Designing a minibinder against BtrW

The target is the serine/threonine-protein kinase BtrW from Planctomycetota.

Target sequence: MMWSEQAPISLRIFSLPAQLPVVRAAVEKTCELLGFDDQTTGQVVLSVDEALTNIIKHAYKSACDRPIEIELSVLETEALPALRISLRDYGCWVDPSLIRSRDLHDIRPGGLGVHIMKNCMDSVDYRQADGGGTLLTMTKNLPVQAREA

Starting binder: MSIEDLAEYIREKVKQNISNARIIFDSIIKEMDDPEEKKALQEKLDKWSGEDVEEVEELIDFLKELYRRRNQ

Co-folded model of the target and the binder:
């Protein structure tokens, strides 16, 4: 795998829904280049889309002119290399525990989105950022690159 | 959040990519508390071809029926 020798990919978009397909395409292609199968690629792309939608709807209250900063990188660890996806906004902090739904009668799209991310990704971490806003970091372990005979 | 809002959410994600339906329903099933409802929805999802957008509406209708039963 050659990605670790390259600079991370950084994207800066506005909170404009019309720009999300470009981000989805970038994430999809990155997953393909890293060797993820179609199912895993779909899981990662949907998770990023949920995260972006949550920023637009909840952090920015559907304003369409706020910045979203996205970074795609490969984490090199002693055990498991992973795709890391970070999303930074500058809006209101939204505690993910406050939007969770526990039953069918109270299914909330924001809460379902967090469940989707946690079910699809290997890690999901929300932090309040200095200077306001939120830093979301998600990882997905890379597929096994080679098999020994 | 209403069941109708959830239905529209599912429709929007399926328009983006039909494979999103299975991912979403898998997450819904995982978060359901009632084992009988989980089993029923899982069986319905297992029968879905994975390729027919109109069959996703049948899954949505089934989900609405489960929601309706809980409100009785």
């Amino acid at each position: 795998m050659m990605w670790s020798e390259q600079a991370p990919i950084s994207l800066r978009i506005f909170s404009l829904p019309a720009q999300l397909p470009v981000v989805r395409a970038a994430v999809e292609k990155t997953c393909e280049l890293l060797g993820f199968d179609d199912q895993t690629t779909g899981q990662v792309v949907l998770s990023v889309d949920e995260a972006l939608t949550n920023i637009i709807k909840h952090a920015y209250k559907s304003a369409c002119d706020r910045p979203i900063e996205i970074e795609l990188s490969v984490l090199e660890t002693e055990a498991l290399p992973a795709l890391r996806i970070s999303l930074r906004d500058y809006g209101c902090w939204v505690d993910p525990s406050l939007i969770r739904s526990r039953d069918l009668h109270d299914i909330r799209p924001g809460g379902l989105g967090v469940h989707i991310m946690k079910n699809c990704m290997d890690s999901v971490d929300y932090r309040q950022a200095d200077g306001g806003g939120t830093l979301l970091t998600m990882t997905k372990n890379l597929p096994v690159q080679a098999r020994e005979a | 959040m209403s069941i109708e809002d959830l239905a529209e959410y599912i429709r929007e994600k399926v328009k983006q990519n039909i494979s999103n339906a299975r991912i979403i329903f898998d997450s819904i099933i995982k978060e359901m508390d009632d084992p009988e409802e989980k089993k029923a929805l899982q069986e319905k999802l297992d029968k879905w071809s994975g390729e027919d957008v109109e069959e996703v509406e049948e899954l949505i209708d089934f989900l609405k029926e489960l929601y309706r039963r809980r409100n009785q």

All structures and binding outcomes here are computed predictions, with no affinity measurements behind them.

1. Lys30Ser + Arg70Trp is predicted to weaken binding relative to the starting design, the first incumbent. On binder helix 2, serine replaces lysine's packing against target Asn119 with hydrogen bonds to it and to His115. On helix 4, tryptophan rests against target Leu104 and His105, where arginine only grazed the histidine. These gains apparently fail to offset the losses, which include the contact between binder Leu6 and target Ile107.

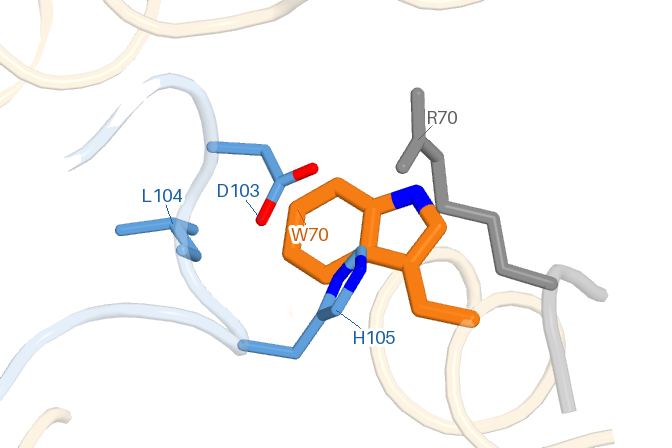
Arg70Trp, with the old side chain in gray, the new one in orange and target Asp103, Leu104 and His105 in blue. Only one of the repeated predictions is pictured each time, with dashes for its possible hydrogen bonds; a bond that most other predictions lack is treated as absent in the text.

2. With Glu31Gln + Leu66His, predicted binding is essentially unchanged. Glutamine on helix 2 keeps glutamate's hydrogen bond and packing with target His115, suggesting that this contact needs no negative charge. Binder position 66, on helix 4, has no lasting contact with the target in either form.

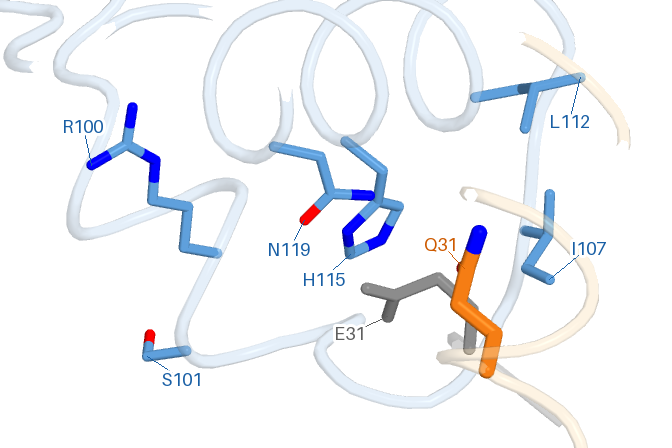
Glu31Gln among target residues including Ile107, Leu112, His115 and Asn119.

3. Gln16Leu + Ser27Asp is predicted to bind far more weakly. Aspartate on helix 2 retains serine's hydrogen bond to target Asn119 but loses its packing against Ile116, plausibly because a carboxylate is costly beside a hydrophobic side chain. On helix 1, position 16 goes from marginal contact to engaging target Arg24 and Thr53. The binder also shifts and loses its Lys13 salt bridge to target Asp49, so the damage cannot be assigned to one substitution.

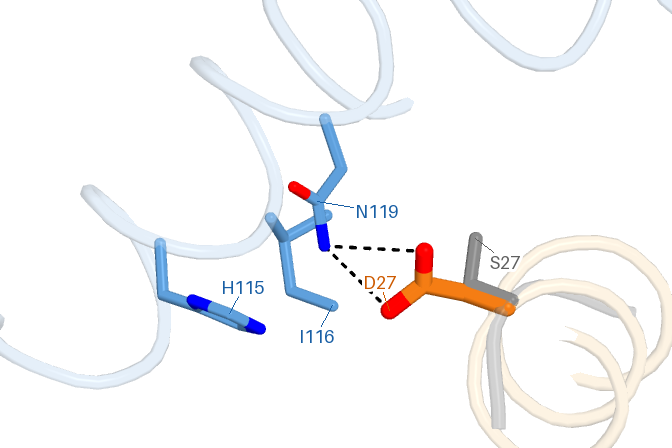
Ser27Asp near target His115, Ile116 and Asn119, with the old binder superimposed on the new pose.

4. Tyr9His + Asn71Ser is predicted to strengthen binding and becomes the incumbent. Histidine on helix 1 preserves tyrosine's hydrogen bond to target Glu50 while giving up its packing against Glu50, Leu112 and Ile116. Nearby, binder Glu12 gains a salt bridge to target Lys57, and binder Lys13 trades its salt bridge with target Glu50 for packing there and a hydrogen bond to Thr53. The smaller ring may let the helix settle differently. Position 71 on helix 4 stays off the interface, though an indirect contribution remains possible.

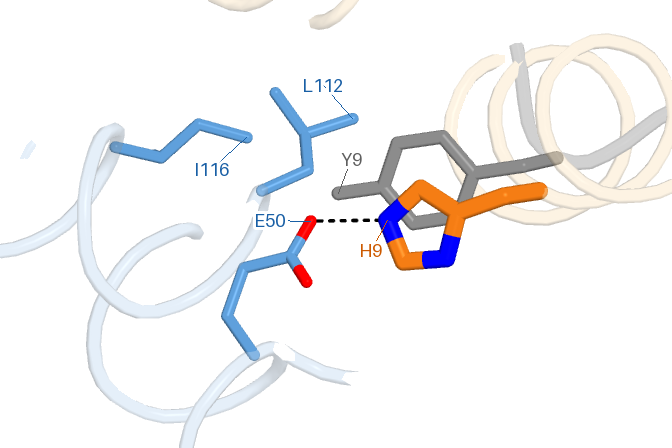
Tyr9His beside target Glu50, Leu112 and Ile116.

5. Ser27His + Ile28Trp comes out far behind in the prediction. Both helix 2 side chains touch more of the target than before: histidine adds His115, and tryptophan lies against Leu104 and Leu112, which isoleucine hardly reached. Yet the binder moves, separating its Ile24 from target Ile116 and its Lys30 from target Asn119. Two adjacent rings may be more bulk than the original arrangement can accommodate.

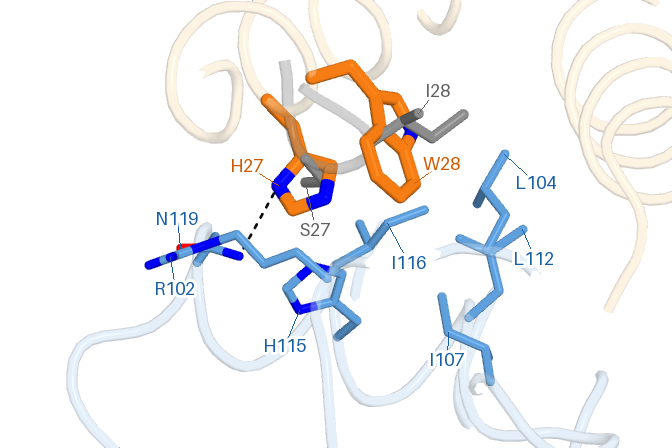
Ser27His + Ile28Trp with target residues including Leu104, Leu112, His115, Ile116 and Asn119.

6. Lys13Arg + Ser27Ala underperforms in silico. Arginine on helix 1 still contacts target Leu46 and Thr53, but forms its salt bridge with Glu50 instead of Asp49. Alanine keeps the packing against target Ile116 but lacks the hydroxyl for serine's hydrogen bond to Asn119. Binder Gln16 also loses its hydrogen bond to target Asp49. Disturbing either polar site could account for the result.

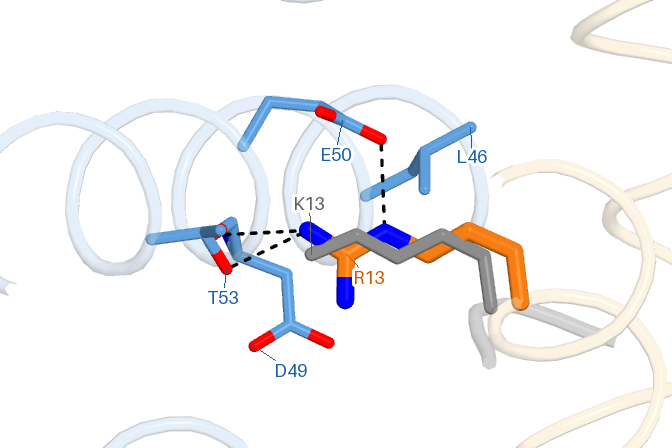
Lys13Arg beside target Leu46, Asp49, Glu50 and Thr53.

7. With Ser27Asn + Arg70Glu, predicted binding is reduced. Asparagine maintains serine's contacts with target Ile116 and Asn119, but binder Ile24 comes away from Ile116, perhaps because the amide needs more room. Reversing the charge at binder position 70 removes the incumbent's salt bridge to target Asp103, and the glutamate hydrogen-bonds to target His105 instead.

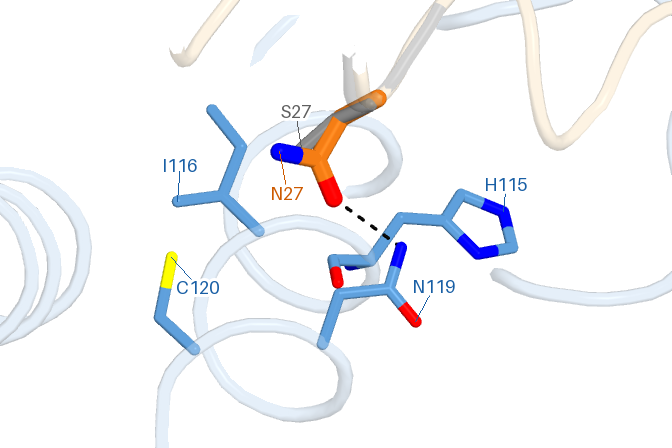
Ser27Asn near target His115, Ile116, Asn119 and Cys120.

8. Gln16Val + Ser27Thr is predicted to bind more tightly, and both substitutions are carried forward. Threonine keeps serine's hydrogen bond to target Asn119 and its packing against Ile116, and now also rests on His115. Adding a methyl group while retaining the hydroxyl seems to suit this site. Valine stays against target Arg24, though glutamine's hydrogen bond to Asp49 is gone, and binder Ile28 gains contact with target Leu104. The credit belongs to the pair.

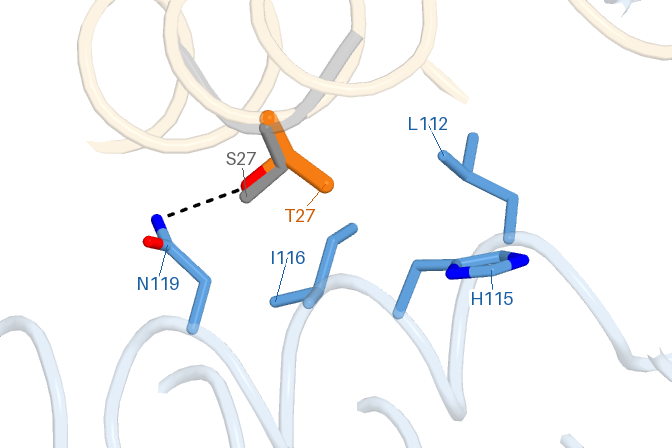
Ser27Thr with target Leu112, His115, Ile116 and Asn119.

9. Glu31Tyr + Asp33Leu comes out about level in the prediction, so the incumbent stays. Tyrosine lies against target His115 and Asn119 but gives up glutamate's hydrogen bond to the former. In the loop after helix 2, leucine contacts target Leu104, whereas aspartate touched Arg102 and sat near the like charge of Asp103. Any relief from repulsion may be offset as binder Ile24 and Ile28 lose their hydrophobic contacts.

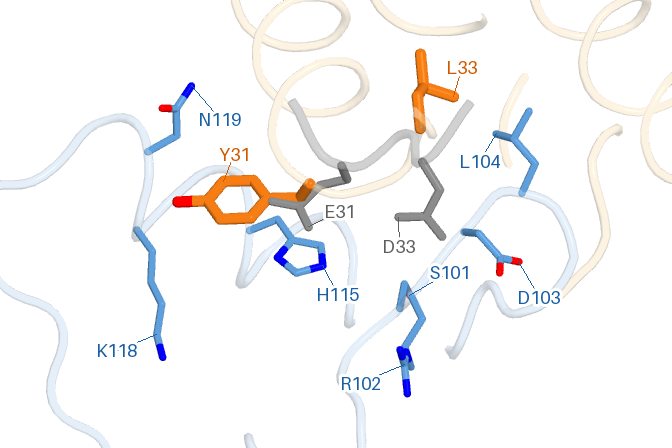
Glu31Tyr + Asp33Leu with target residues including Arg102, Asp103, Leu104, His115 and Asn119.

10. Ile24Met + Glu31Lys leaves predicted binding about the same and is not kept. Methionine on helix 2 takes over isoleucine's contact with target Ile116, while lysine rests on target His115 without glutamate's hydrogen bond. That even a charge reversal is tolerated suggests that neither the acid nor its hydrogen bond matters much at binder position 31.

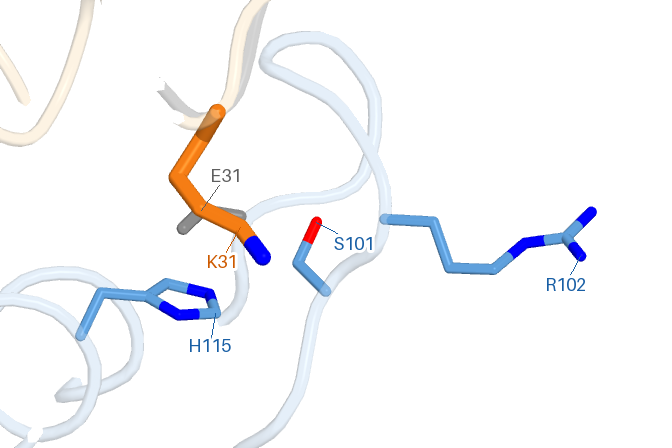
Glu31Lys near target Ser101, Arg102 and His115.

11. Lys13Gln + Lys30Arg is predicted to weaken binding. Binder Lys13 uses its whole side chain, laying its hydrocarbon stem along target Leu46 and Glu50 while making a salt bridge to Asp49 and a hydrogen bond to Thr53. The shorter, neutral glutamine manages only the Leu46 contact and a hydrogen bond to Asp49. Since arginine at binder position 30 reproduces lysine's contacts with target Asn119, position 13 is the likelier cause.

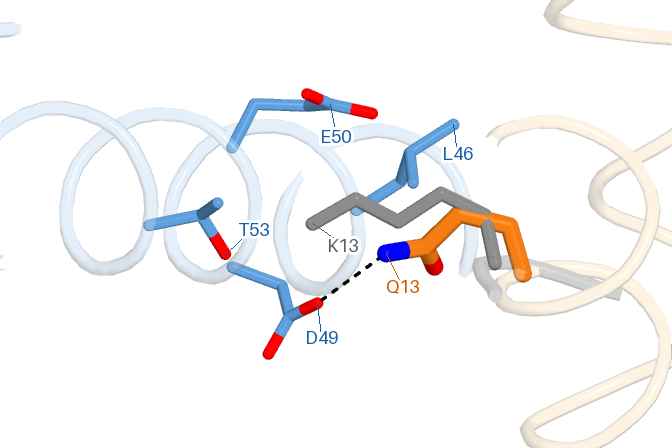
Lys13Gln beside target Leu46, Asp49, Glu50 and Thr53.

12. His9Gln + Asp33Met comes out behind in the prediction. Glutamine loses histidine's hydrogen bond to target Glu50 and only brushes Leu112, which the ring contacts in the incumbent. Methionine removes the like charge near target Asp103 but also the packing against Arg102. Binder Ile24, Leu63 and Tyr67 lose contacts too. Both tyrosine and histidine bond to target Glu50, so a ring at binder position 9 may help hold the polar group in place.

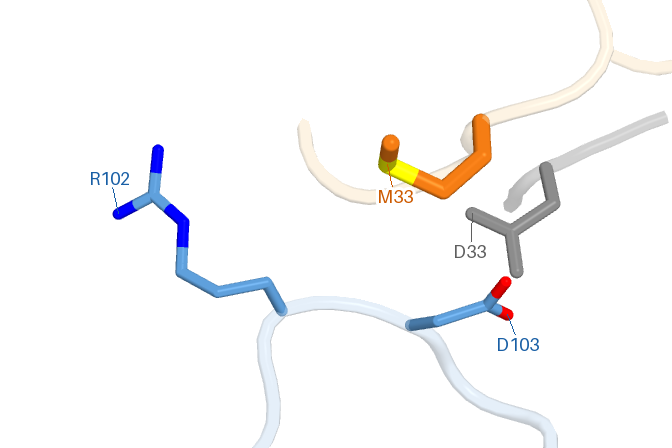
Asp33Met near target Arg102 and Asp103.

13. The Val16Leu + Glu31Asp mutant is predicted to bind more weakly. Leucine meets target Arg24 as valine did, and aspartate keeps glutamate's interactions with target His115, so the direct contacts do not explain the result. The cost may be indirect: binder Lys13 loses its hydrogen bond to the backbone of target Asp49, and binder Leu63 parts from target Leu104.

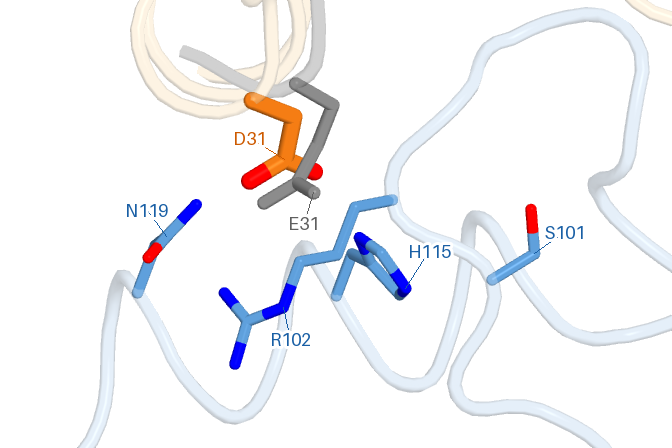
Glu31Asp with target Ser101, Arg102, His115 and Asn119.

14. Leu6Ile + Glu31Leu outperforms the incumbent in silico and replaces it. Binder Leu31 gives up the hydrogen bond to target His115 but nestles against that residue, Leu104 and Ile107, and forms a main-chain hydrogen bond with Leu104. An aliphatic side chain plausibly fits this largely nonpolar patch better than an acid. On helix 1, isoleucine keeps leucine's contact with target Leu104, and binder Lys13 regains its salt bridge to target Glu50. Position 31 changes more visibly, but its effect is not isolated.

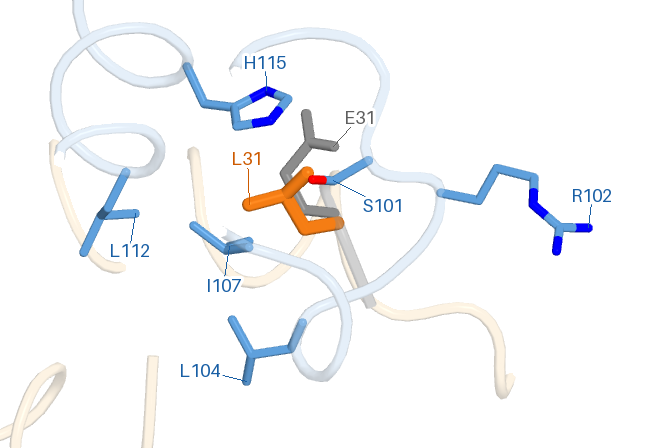
Glu31Leu among target residues including Leu104, Ile107, Leu112 and His115.

15. With Met1Ser + Arg70Gln, predicted binding is roughly unchanged, and the incumbent stands. At the binder's N terminus, serine loses methionine's packing against target Ile107 and Leu112 and its main-chain hydrogen bond to Ile107. Glutamine settles against target His105, which arginine only skimmed, and binder Ile6 picks up target Leu112. Either these gains compensate or the terminal contacts are worth little.

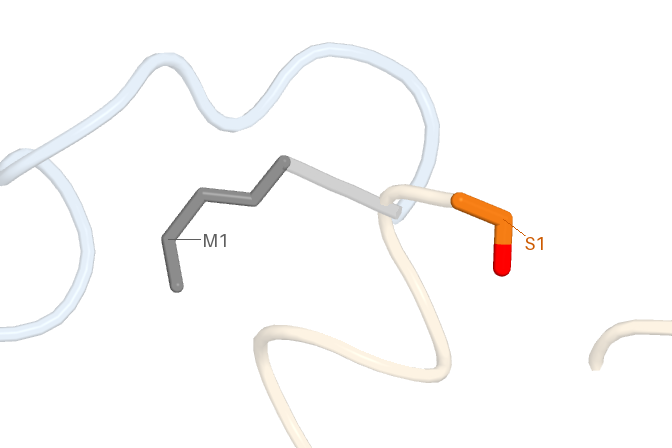
Met1Ser, with the old binder superimposed on the new pose and no target residue near enough to draw.

16. Glu12Asp + Tyr67Phe performs about as well as the incumbent in silico and is not adopted. The shorter aspartate on helix 1 loses glutamate's salt bridge to target Lys57. Phenylalanine on helix 4 keeps the ring packing against target Leu104 and His105 but drops tyrosine's hydrogen bond to His105. Both polar interactions appear dispensable, perhaps because water competes for them.

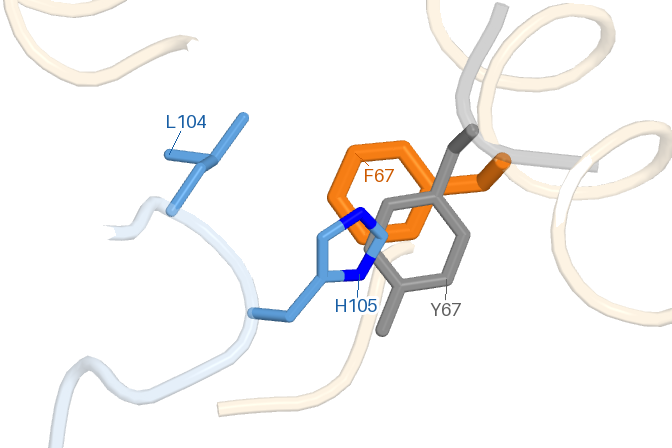
Tyr67Phe beside target Leu104 and His105.

The best design overall is mutant 14, which carries Leu6Ile + Tyr9His + Gln16Val + Ser27Thr + Glu31Leu + Asn71Ser. It is predicted to bind far more tightly than the starting design, and its interface is modelled with confidence.

Final binder: MSIEDIAEHIREKVKVNISNARIIFDTIIKLMDDPEEKKALQEKLDKWSGEDVEEVEELIDFLKELYRRRSQ

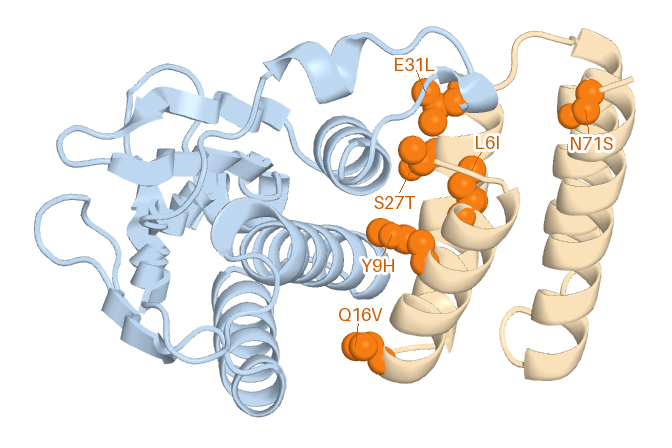
The final complex, with the target in pale blue, the binder in pale orange and the side chains that differ from the start as orange spheres.

Because substitutions came in pairs, what this target wants at each position is an inference. On binder helix 1, the predictions favor histidine at 9 to hydrogen-bond with target Glu50, and lysine at 13 to span target Leu46, Asp49, Glu50 and Thr53. Compact hydrophobic residues accompany them: isoleucine at 6 against target Leu104 and valine at 16 against target Arg24.

On helix 2, the predictions favor a small hydroxyl-bearing residue at 27, preferably threonine, which bonds to target Asn119 while touching His115 and Ile116. They also favor leucine at 31, against target Leu104, Ile107 and His115. Binder Ile23, Ile24 and Ile28 extend the nonpolar face, and an aromatic ring at 67 on helix 4 covers target Leu104 and His105. Binder Met1, the Glu12 salt bridge and the Tyr67 hydroxyl seem less important.

The predictions argue most strongly against aspartate at binder position 27 or bulky rings at 27 and 28 together, both of which accompany a shifted binder. Alanine or asparagine at 27, glutamine at 9, arginine or glutamine at 13, and leucine at 16 also appear only in mutants predicted to bind more weakly. An added contact is best judged alongside what it displaces elsewhere in the interface.